# Nanobody mutations against tail fibre assembly protein gpK

Target, the virus tail fibre assembly protein (lambda gpK) from Pseudomonadota: MATKTTGAELKAFYNDDQYWRKTPDSGSDDVWHEDLVLVVNGAEVDDHFSIEDDLKNDDQVTIVDGFVTSNIAGFKEVSFESFFKAWRKKQNTAYLSVSVPKEKLEAVRAAIIAAGGSVA

Starting nanobody, numbered sequentially along the chain: QVQLQESGGGLVQPGGSLRLSCAASGSIFSKFDLGWYRQPPGKQREWVATITSDGSTYYADSVKGRFAISRDNAKNTVYLQMNDLKPEDTAVYYCNARYLRRRSWGQGTQVTVSS

Modelled complex:
Amino acid sequence: MATKTTGAELKAFYNDDQYWRKTPDSGSDDVWHEDLVLVVNGAEVDDHFSIEDDLKNDDQVTIVDGFVTSNIAGFKEVSFESFFKAWRKKQNTAYLSVSVPKEKLEAVRAAIIAAGGSVA
Amino acid sequence: QVQLQESGGGLVQPGGSLRLSCAASGSIFSKFDLGWYRQPPGKQREWVATITSDGSTYYADSVKGRFAISRDNAKNTVYLQMNDLKPEDTAVYYCNARYLRRRSWGQGTQVTVSS
Repeated sequence: MATKTTGAELKAFYNDDQYWRKTPDSGSDDVWHEDLVLVVNGAEVDDHFSIEDDLKNDDQVTIVDGFVTSNIAGFKEVSFESFFKAWRKKQNTAYLSVSVPKEKLEAVRAAIIAAGGSVA
Repeated sequence: QVQLQESGGGLVQPGGSLRLSCAASGSIFSKFDLGWYRQPPGKQREWVATITSDGSTYYADSVKGRFAISRDNAKNTVYLQMNDLKPEDTAVYYCNARYLRRRSWGQGTQVTVSS
């Protein structure tokens, strides 16, 4: 199923400079996308469309196609949809660090899992 | 999506000059940062020059003073003037257009500097 979002959420994703690994110099590649296909309010947009300039906060957006790539060593090309979903998941995830006595480690790990969290 | 087509490559003697052109279609050209990259034989693609949408120019150290990038927004075209060419400038040269997170690449044009 194609991923649906709002204009507001897609713009927030698109403007997240850390997630896109923007670098400040004029010769370094960052993470970028190619071949993006969006449906906005039921109509496929053309290559004049700009997420930054043309997308309204309340627009209903479907991500249909596109990919994300980089020259960063080890970066694996992914679909635009997958890159967006991974970002969305990070927005809904909190991280914490804990200190526990060694004899209580498994009990604390189990409590975190029981509450719906994840432990490495 | 923006389509880019390079031209002007060829064989040239050391010390010679070439002018590369890249024509863009299908998009709003004046908003793009435009650039040239090159891939020497057996090496990774490397950045050569950039001209921003506001006209500022930037160059890799290896080409400063020898190469000049320019743009003609009325013709949707970016140029790379290459002077004082050296054998190490031999590469496939790629045109690149960037707008925010979006990039487009041309298919490349071969430049060979050989005596």

All structures and binding effects here were computed, not measured, and may be mistaken.

## Tyr58Val/Arg103Tyr

The predicted binding call for Tyr58Val/Arg103Tyr was a large improvement over the starting design. In CDR3, Arg103 had formed salt bridges with target Asp29 and Asp30. Tyrosine gave these up but lay against target Asp29 and Trp32, keeping the backbone hydrogen bond to His33. In CDR2, Val58 lost tyrosine's contact with target Ser26 and only grazed Gly27. An aromatic ring may suit the Trp32 surface, though neither mutation was tested alone. This candidate became the current lead.

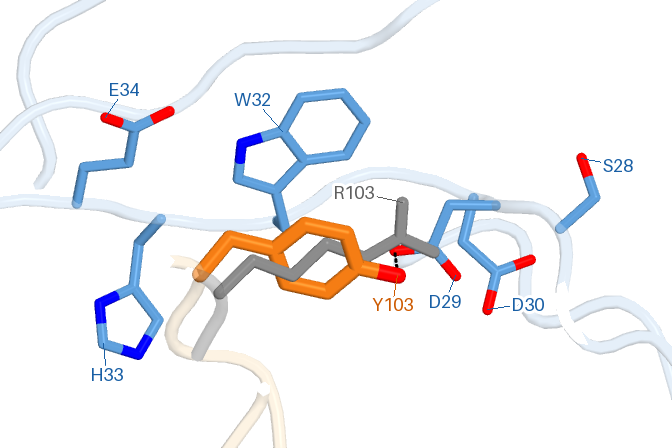
Arg103Tyr near target Asp29, Asp30, Trp32 and His33, with the old side chain gray, the new one orange and target residues blue. Only one of the repeated predictions is pictured each time, with dashes for its possible hydrogen bonds; the discussion ignores those that don't recur across predictions.

## Ser27Arg/Tyr99His/Leu100Phe/Tyr103Leu

In the modelling, Ser27Arg/Tyr99His/Leu100Phe/Tyr103Leu appeared to compromise binding. Arg27 in CDR1 touched target His48 without serine's hydrogen bond, and His99 loosened the contact with target Ser50. Phe100 met the same target residues as leucine, Tyr14 and Glu52, while Leu103 kept target Trp32 but lost Asp29. Several small losses may have added up.

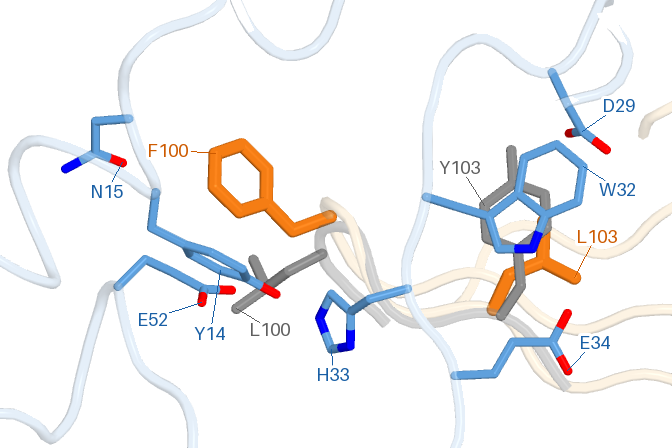
Tyr103Leu and Leu100Phe near target Tyr14, Asp29, Trp32 and Glu52.

## Arg98His/Arg102Pro

With Arg98His/Arg102Pro, predicted binding got much worse. CDR3 position 98 made only glancing contacts before and after. Pro102 stayed against target His33 but lost arginine's salt bridge and hydrogen bond to Asp47, and binder Arg101 lost its backbone hydrogen bond to target Tyr14. Proline restricts the backbone and lacks an amide hydrogen, so it may have disturbed the loop.

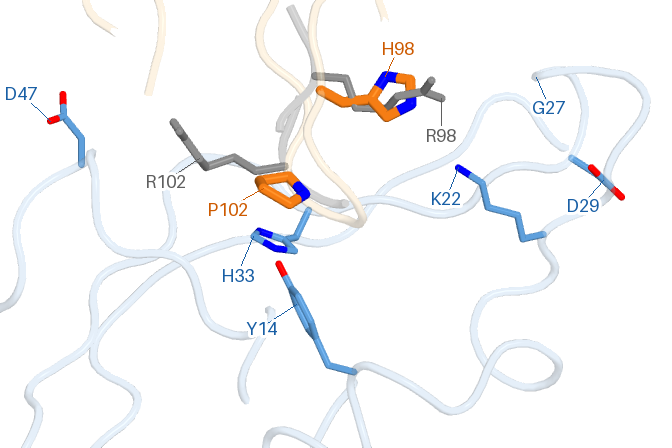
Arg102Pro and Arg98His near target Lys22, His33 and Asp47.

## Arg98Tyr/Leu100Ile/Arg102Tyr/Tyr103Asn

The Arg98Tyr/Leu100Ile/Arg102Tyr/Tyr103Asn candidate was expected to bind far more weakly than the current lead. The replaced residues had contacted target Tyr14, Trp32, His33 and Asp47, among others. The new complex could not be modelled reliably, so no contacts were available to explain the drop.

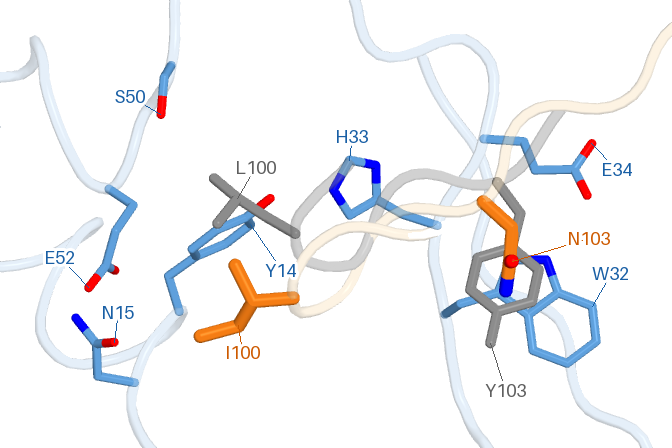
Tyr103Asn and Leu100Ile near target Tyr14, Trp32, His33 and Glu52.

## Ile28Glu/Tyr103Leu

Ile28Glu/Tyr103Leu versus the current lead gave the lead a large advantage in predicted binding. Ile28 in CDR1 had rested against target His48, whereas glutamate found no stable partner, perhaps because its charge suited this acidic region poorly. Leu103 again kept target Trp32 and lost Asp29.

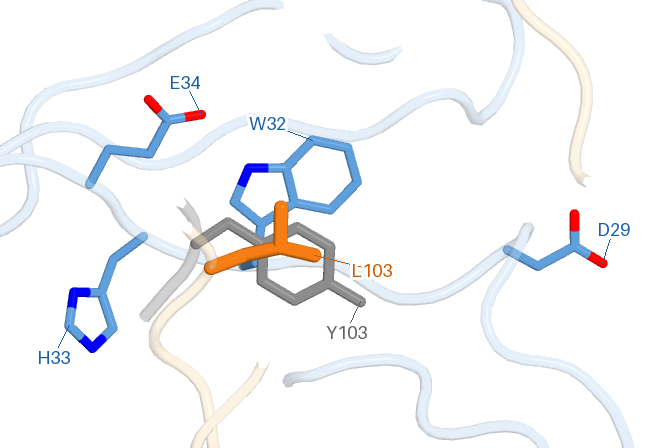
Tyr103Leu near target Asp29, Trp32 and His33.

## Tyr99Gly/Tyr103Ile

The computed verdict on Tyr99Gly/Tyr103Ile was sharply reduced binding. Gly99 gave up the contact with target Ser50. Ile103 still touched target Trp32 but lost the backbone hydrogen bond to His33, and the nanobody shifted on the target. A flexible glycine and a β-branched isoleucine may together have unsettled the backbone pairing of CDR3 with this target strand.

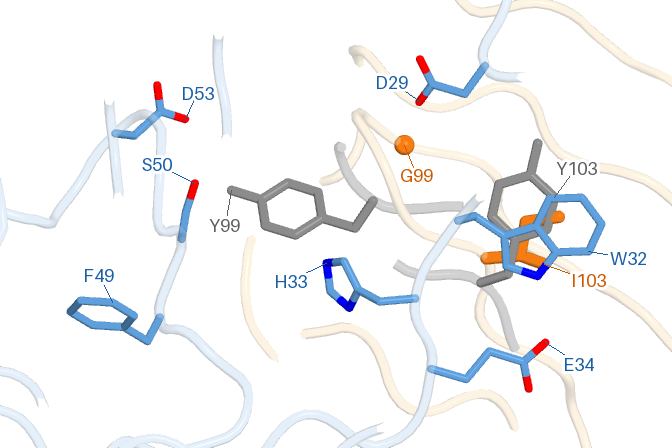
Tyr103Ile and Tyr99Gly near target Trp32, His33 and Ser50.

## Arg102Met/Tyr103Met

For Arg102Met/Tyr103Met, the predicted call was weakened binding relative to the current lead. Met102 retained target His33 but not Asp47. Met103 kept its contact with target Trp32 and its backbone bond to His33, but lost Asp29. A flexible chain may cover this surface less well than a ring, although the two mutations could not be separated.

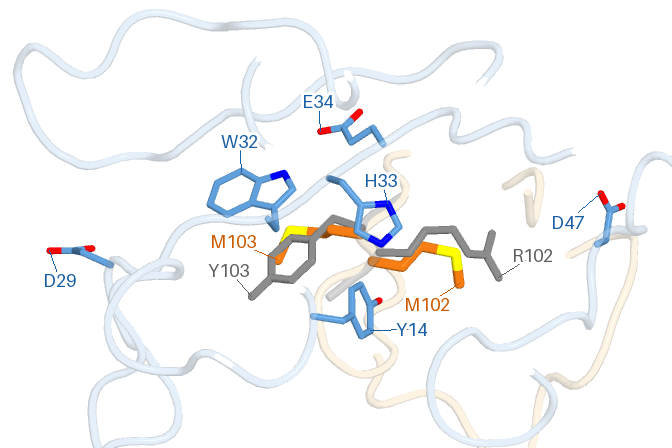
Tyr103Met and Arg102Met near target Trp32, His33 and Asp47.

## Ser27Gly/Ile28Leu/Tyr99Asp/Arg102Val

According to the prediction, Ser27Gly/Ile28Leu/Tyr99Asp/Arg102Val severely compromised binding. CDR1 largely let go of target His48, as Gly27 lost the hydrogen bond and Leu28 made no lasting contact. Val102 kept only target His33. Asp99 lost target Ser50 and brought a negative charge near Glu52 and Asp53, which plausibly repelled it.

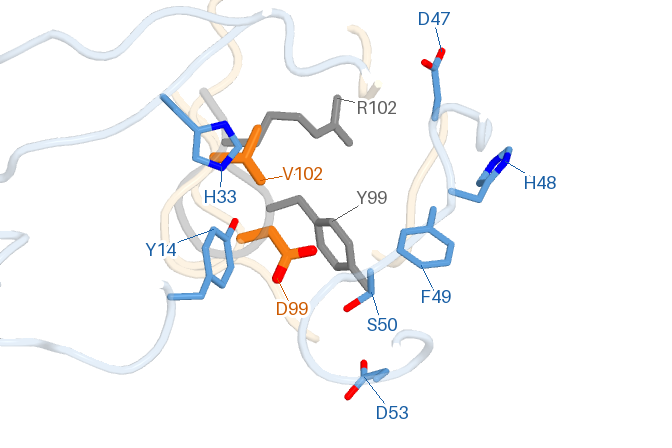
Arg102Val and Tyr99Asp near target His33, Asp47, Ser50 and Asp53.

## Leu100Tyr/Tyr103Trp

When it came to Leu100Tyr/Tyr103Trp, predicted binding stayed about where it was. Tyr100 kept leucine's partners and added a hydrogen bond to target Asp53. Trp103 preserved the contacts with target Trp32 and His33, and traded Asp29 for Gly27 and Asp30. Losses elsewhere, between binder Trp47 and target Gly27 and between binder Arg102 and target Asp47, may have offset the gains. The current lead was retained.

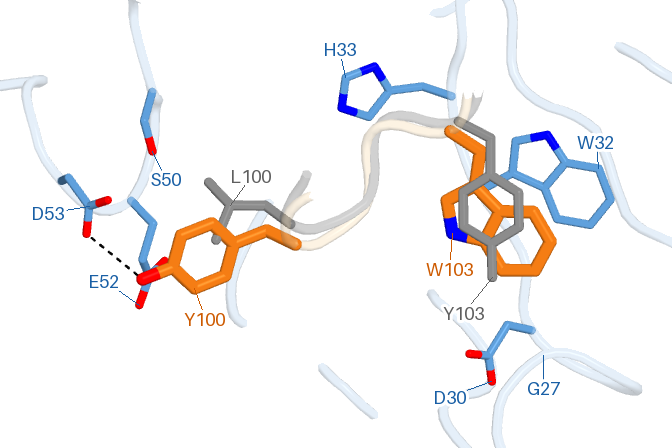
Tyr103Trp and Leu100Tyr near target Asp30, Trp32, Glu52 and Asp53.

## Leu100Gly/Arg102Asp

The Leu100Gly/Arg102Asp candidate was predicted to bind more strongly than the current lead. Gly100 only brushed target Tyr14, where leucine had lain against Tyr14 and Glu52. Asp102 stayed beside target His33 and gave up every interaction with Asp47. These losses did not explain the gain, though glycine may have let the loop settle more comfortably. They did suggest that losing Arg102's salt bridge was not enough to explain the earlier declines. Both mutations were carried into the new lead.

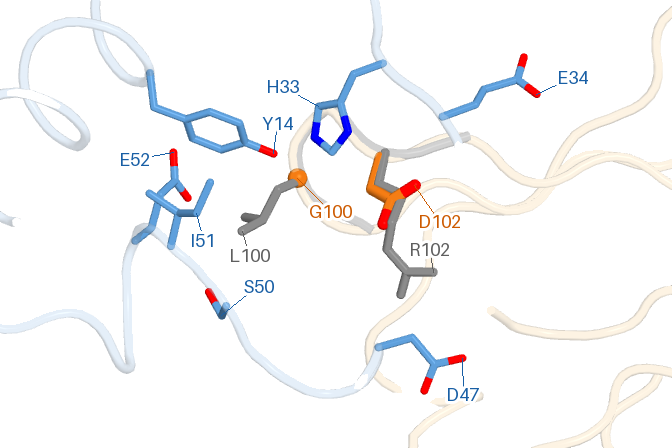
Arg102Asp and Leu100Gly near target Tyr14, His33, Asp47 and Glu52.

## Gly100Met/Arg101Phe

Gly100Met/Arg101Phe against the current lead left the lead far ahead in modelled binding. Arg101 had lain against target Tyr14 and Trp20, hydrogen-bonded to Tyr14 and His33, and formed a salt bridge with Asp17. Phenylalanine could not supply that charge, and methionine added bulk next door. No dependable bound arrangement emerged, so the cause remained uncertain.

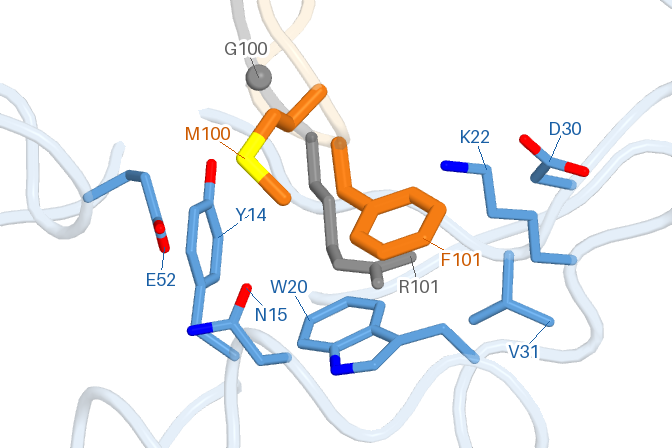
Arg101Phe and Gly100Met near target Tyr14, Trp20 and Lys22.

## Arg101Ala/Asp102Tyr

The predicted verdict on Arg101Ala/Asp102Tyr was reduced binding. Ala101 kept its backbone bonds and still touched target Tyr14 and Trp20, but lost the side-chain bonds to Tyr14 and Asp17. Tyr102 added backbone hydrogen bonds to target Tyr14 and His33, while binder Ile28 left target His48. Arginine's charged tip seemed to supply something that backbone contacts could not replace.

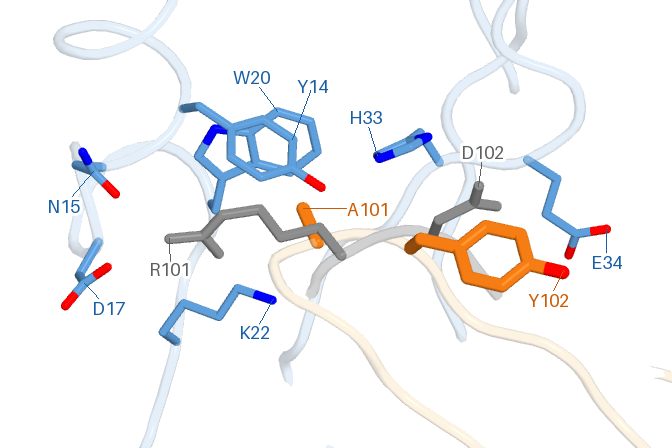
Arg101Ala and Asp102Tyr near target Tyr14, Asp17, Trp20 and His33.

## Gly100Arg/Arg101Gln/Asp102Tyr/Tyr103His

The computed call for Gly100Arg/Arg101Gln/Asp102Tyr/Tyr103His was weakened binding relative to the current lead. Arg100 gained salt bridges to target Asp17 and Glu52, and Gln101 reached Asp17 with a hydrogen bond in place of a salt bridge. Tyr102 stayed against target His33, but His103 lost its backbone bond to that residue. Binder Ile28 and Tyr99 also lost their contacts. Moving the positive charge one position along apparently did not make up for these losses.

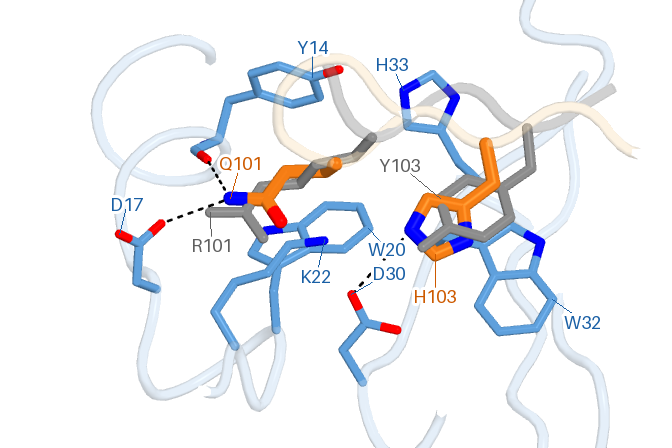
Arg101Gln and Tyr103His near target Tyr14, Asp17, Trp32 and His33.

## Val58Lys/Gly100Arg/Arg101Val/Asp102His

In the modelling, Val58Lys/Gly100Arg/Arg101Val/Asp102His appeared to compromise binding heavily. Lys58 moved closer to target Asp25, Arg100 formed a salt bridge with target Glu52, and His102 stayed against target His33. Val101 still touched target Tyr14 and Trp20 but lost the bonds to Tyr14 and Asp17. Binder Ile28 and Tyr99 again disengaged. Every candidate lacking Arg101 had fared worse, though each also carried other mutations.

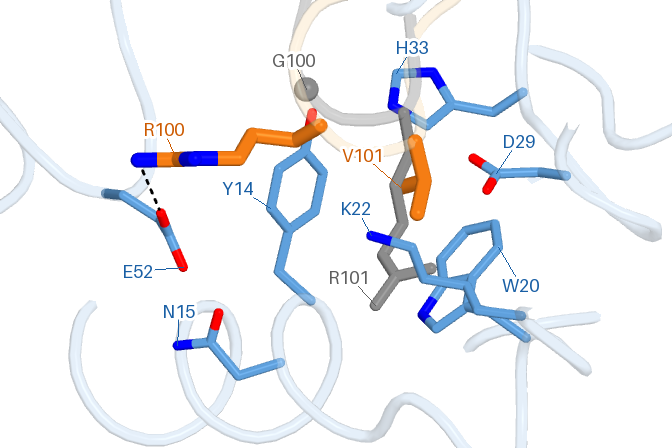
Arg101Val and Gly100Arg near target Tyr14, Trp20, His33 and Glu52.

## Ile28Leu/Val58Tyr/Arg98Gln/Tyr99Arg

With Ile28Leu/Val58Tyr/Arg98Gln/Tyr99Arg, predicted binding got better. Leu28 maintained the contact with target His48, and Tyr58 settled against target Asp25, which valine had only skimmed. Gln98 exchanged a salt bridge to target Asp30 for a hydrogen bond to Lys22. Arg99 left target Ser50 to form a salt bridge with Asp53 and a hydrogen bond to the His48 backbone. A long, positive side chain plausibly suited this acidic patch better than the histidine, glycine or aspartate tried earlier. All four mutations entered the new lead, with the credit unresolved among them.

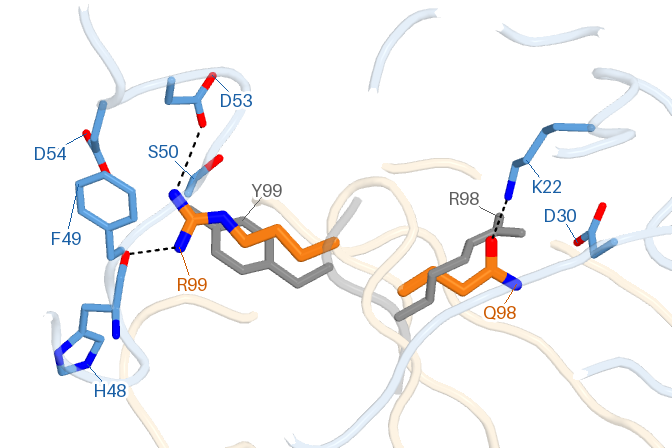
Tyr99Arg and Arg98Gln near target Lys22, Asp30, His48 and Asp53.

## Leu28Ile/Tyr58Trp

The Leu28Ile/Tyr58Trp candidate was expected to bind more weakly than the current lead. Ile28 touched target His48 as leucine had, but Trp58 did not hold tyrosine's contact with target Asp25. Binder Tyr103 also lost contact with target Asp30. The larger ring may have fitted poorly beside this target loop, though an effect from position 28 could not be excluded.

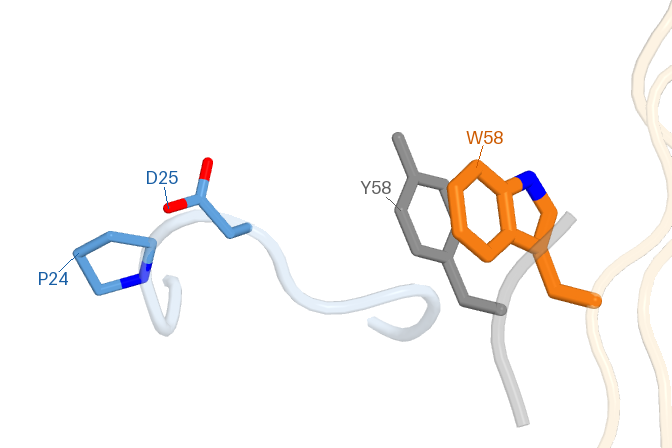
Tyr58Trp near target Pro24 and Asp25.

## Final design

The best design overall came from the Ile28Leu/Val58Tyr/Arg98Gln/Tyr99Arg candidate: QVQLQESGGGLVQPGGSLRLSCAASGSLFSKFDLGWYRQPPGKQREWVATITSDGSTYYADSVKGRFAISRDNAKNTVYLQMNDLKPEDTAVYYCNAQRGRDYSWGQGTQVTVSS

It differed from the start by Ile28Leu/Arg98Gln/Tyr99Arg/Leu100Gly/Arg102Asp/Arg103Tyr, with position 58 back to tyrosine. Its interface was modelled with confidence, and its predicted binding was far better than the starting design's.

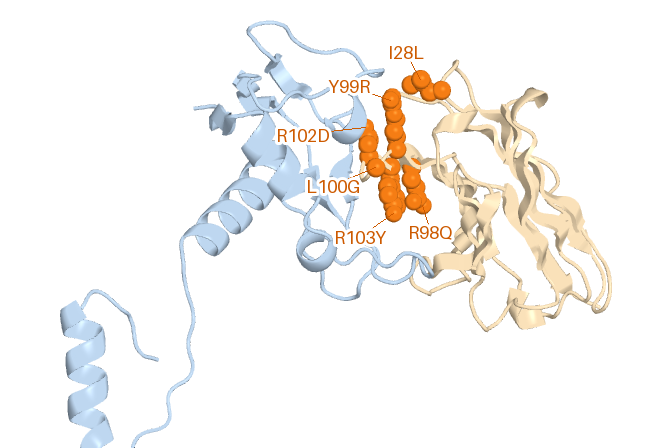
The whole final complex, with the target pale blue, the binder pale orange and side chains that differ from the start as orange spheres.

## What the predictions favored

CDR3 carried most of the interface, pairing its backbone with target His33 through binder positions 101 and 103. The predictions favored arginine at 101, against target Tyr14 and Trp20 and reaching Asp17, and a large aromatic at 103 against target Trp32. The best design also had a positive Arg99 facing target Asp53 and a neutral, polar Gln98 facing target Lys22. Positions 100 and 102 needed no large side chains, as glycine and aspartate did well together.

Outside CDR3, the favored design placed aliphatic Leu28 against target His48 and Tyr58 against target Asp25. Its framework residues Trp47 and Trp105 lay against the target's Ser26–Gly27 loop and Trp32, respectively.

Judging from combined mutations, the changes to avoid were replacing Arg101, acidic residues at 28 or 99, proline at 102, and swapping Tyr103 for an aliphatic or smaller polar residue. Extra salt bridges alone were a poor guide to predicted binding, even on this acidic surface.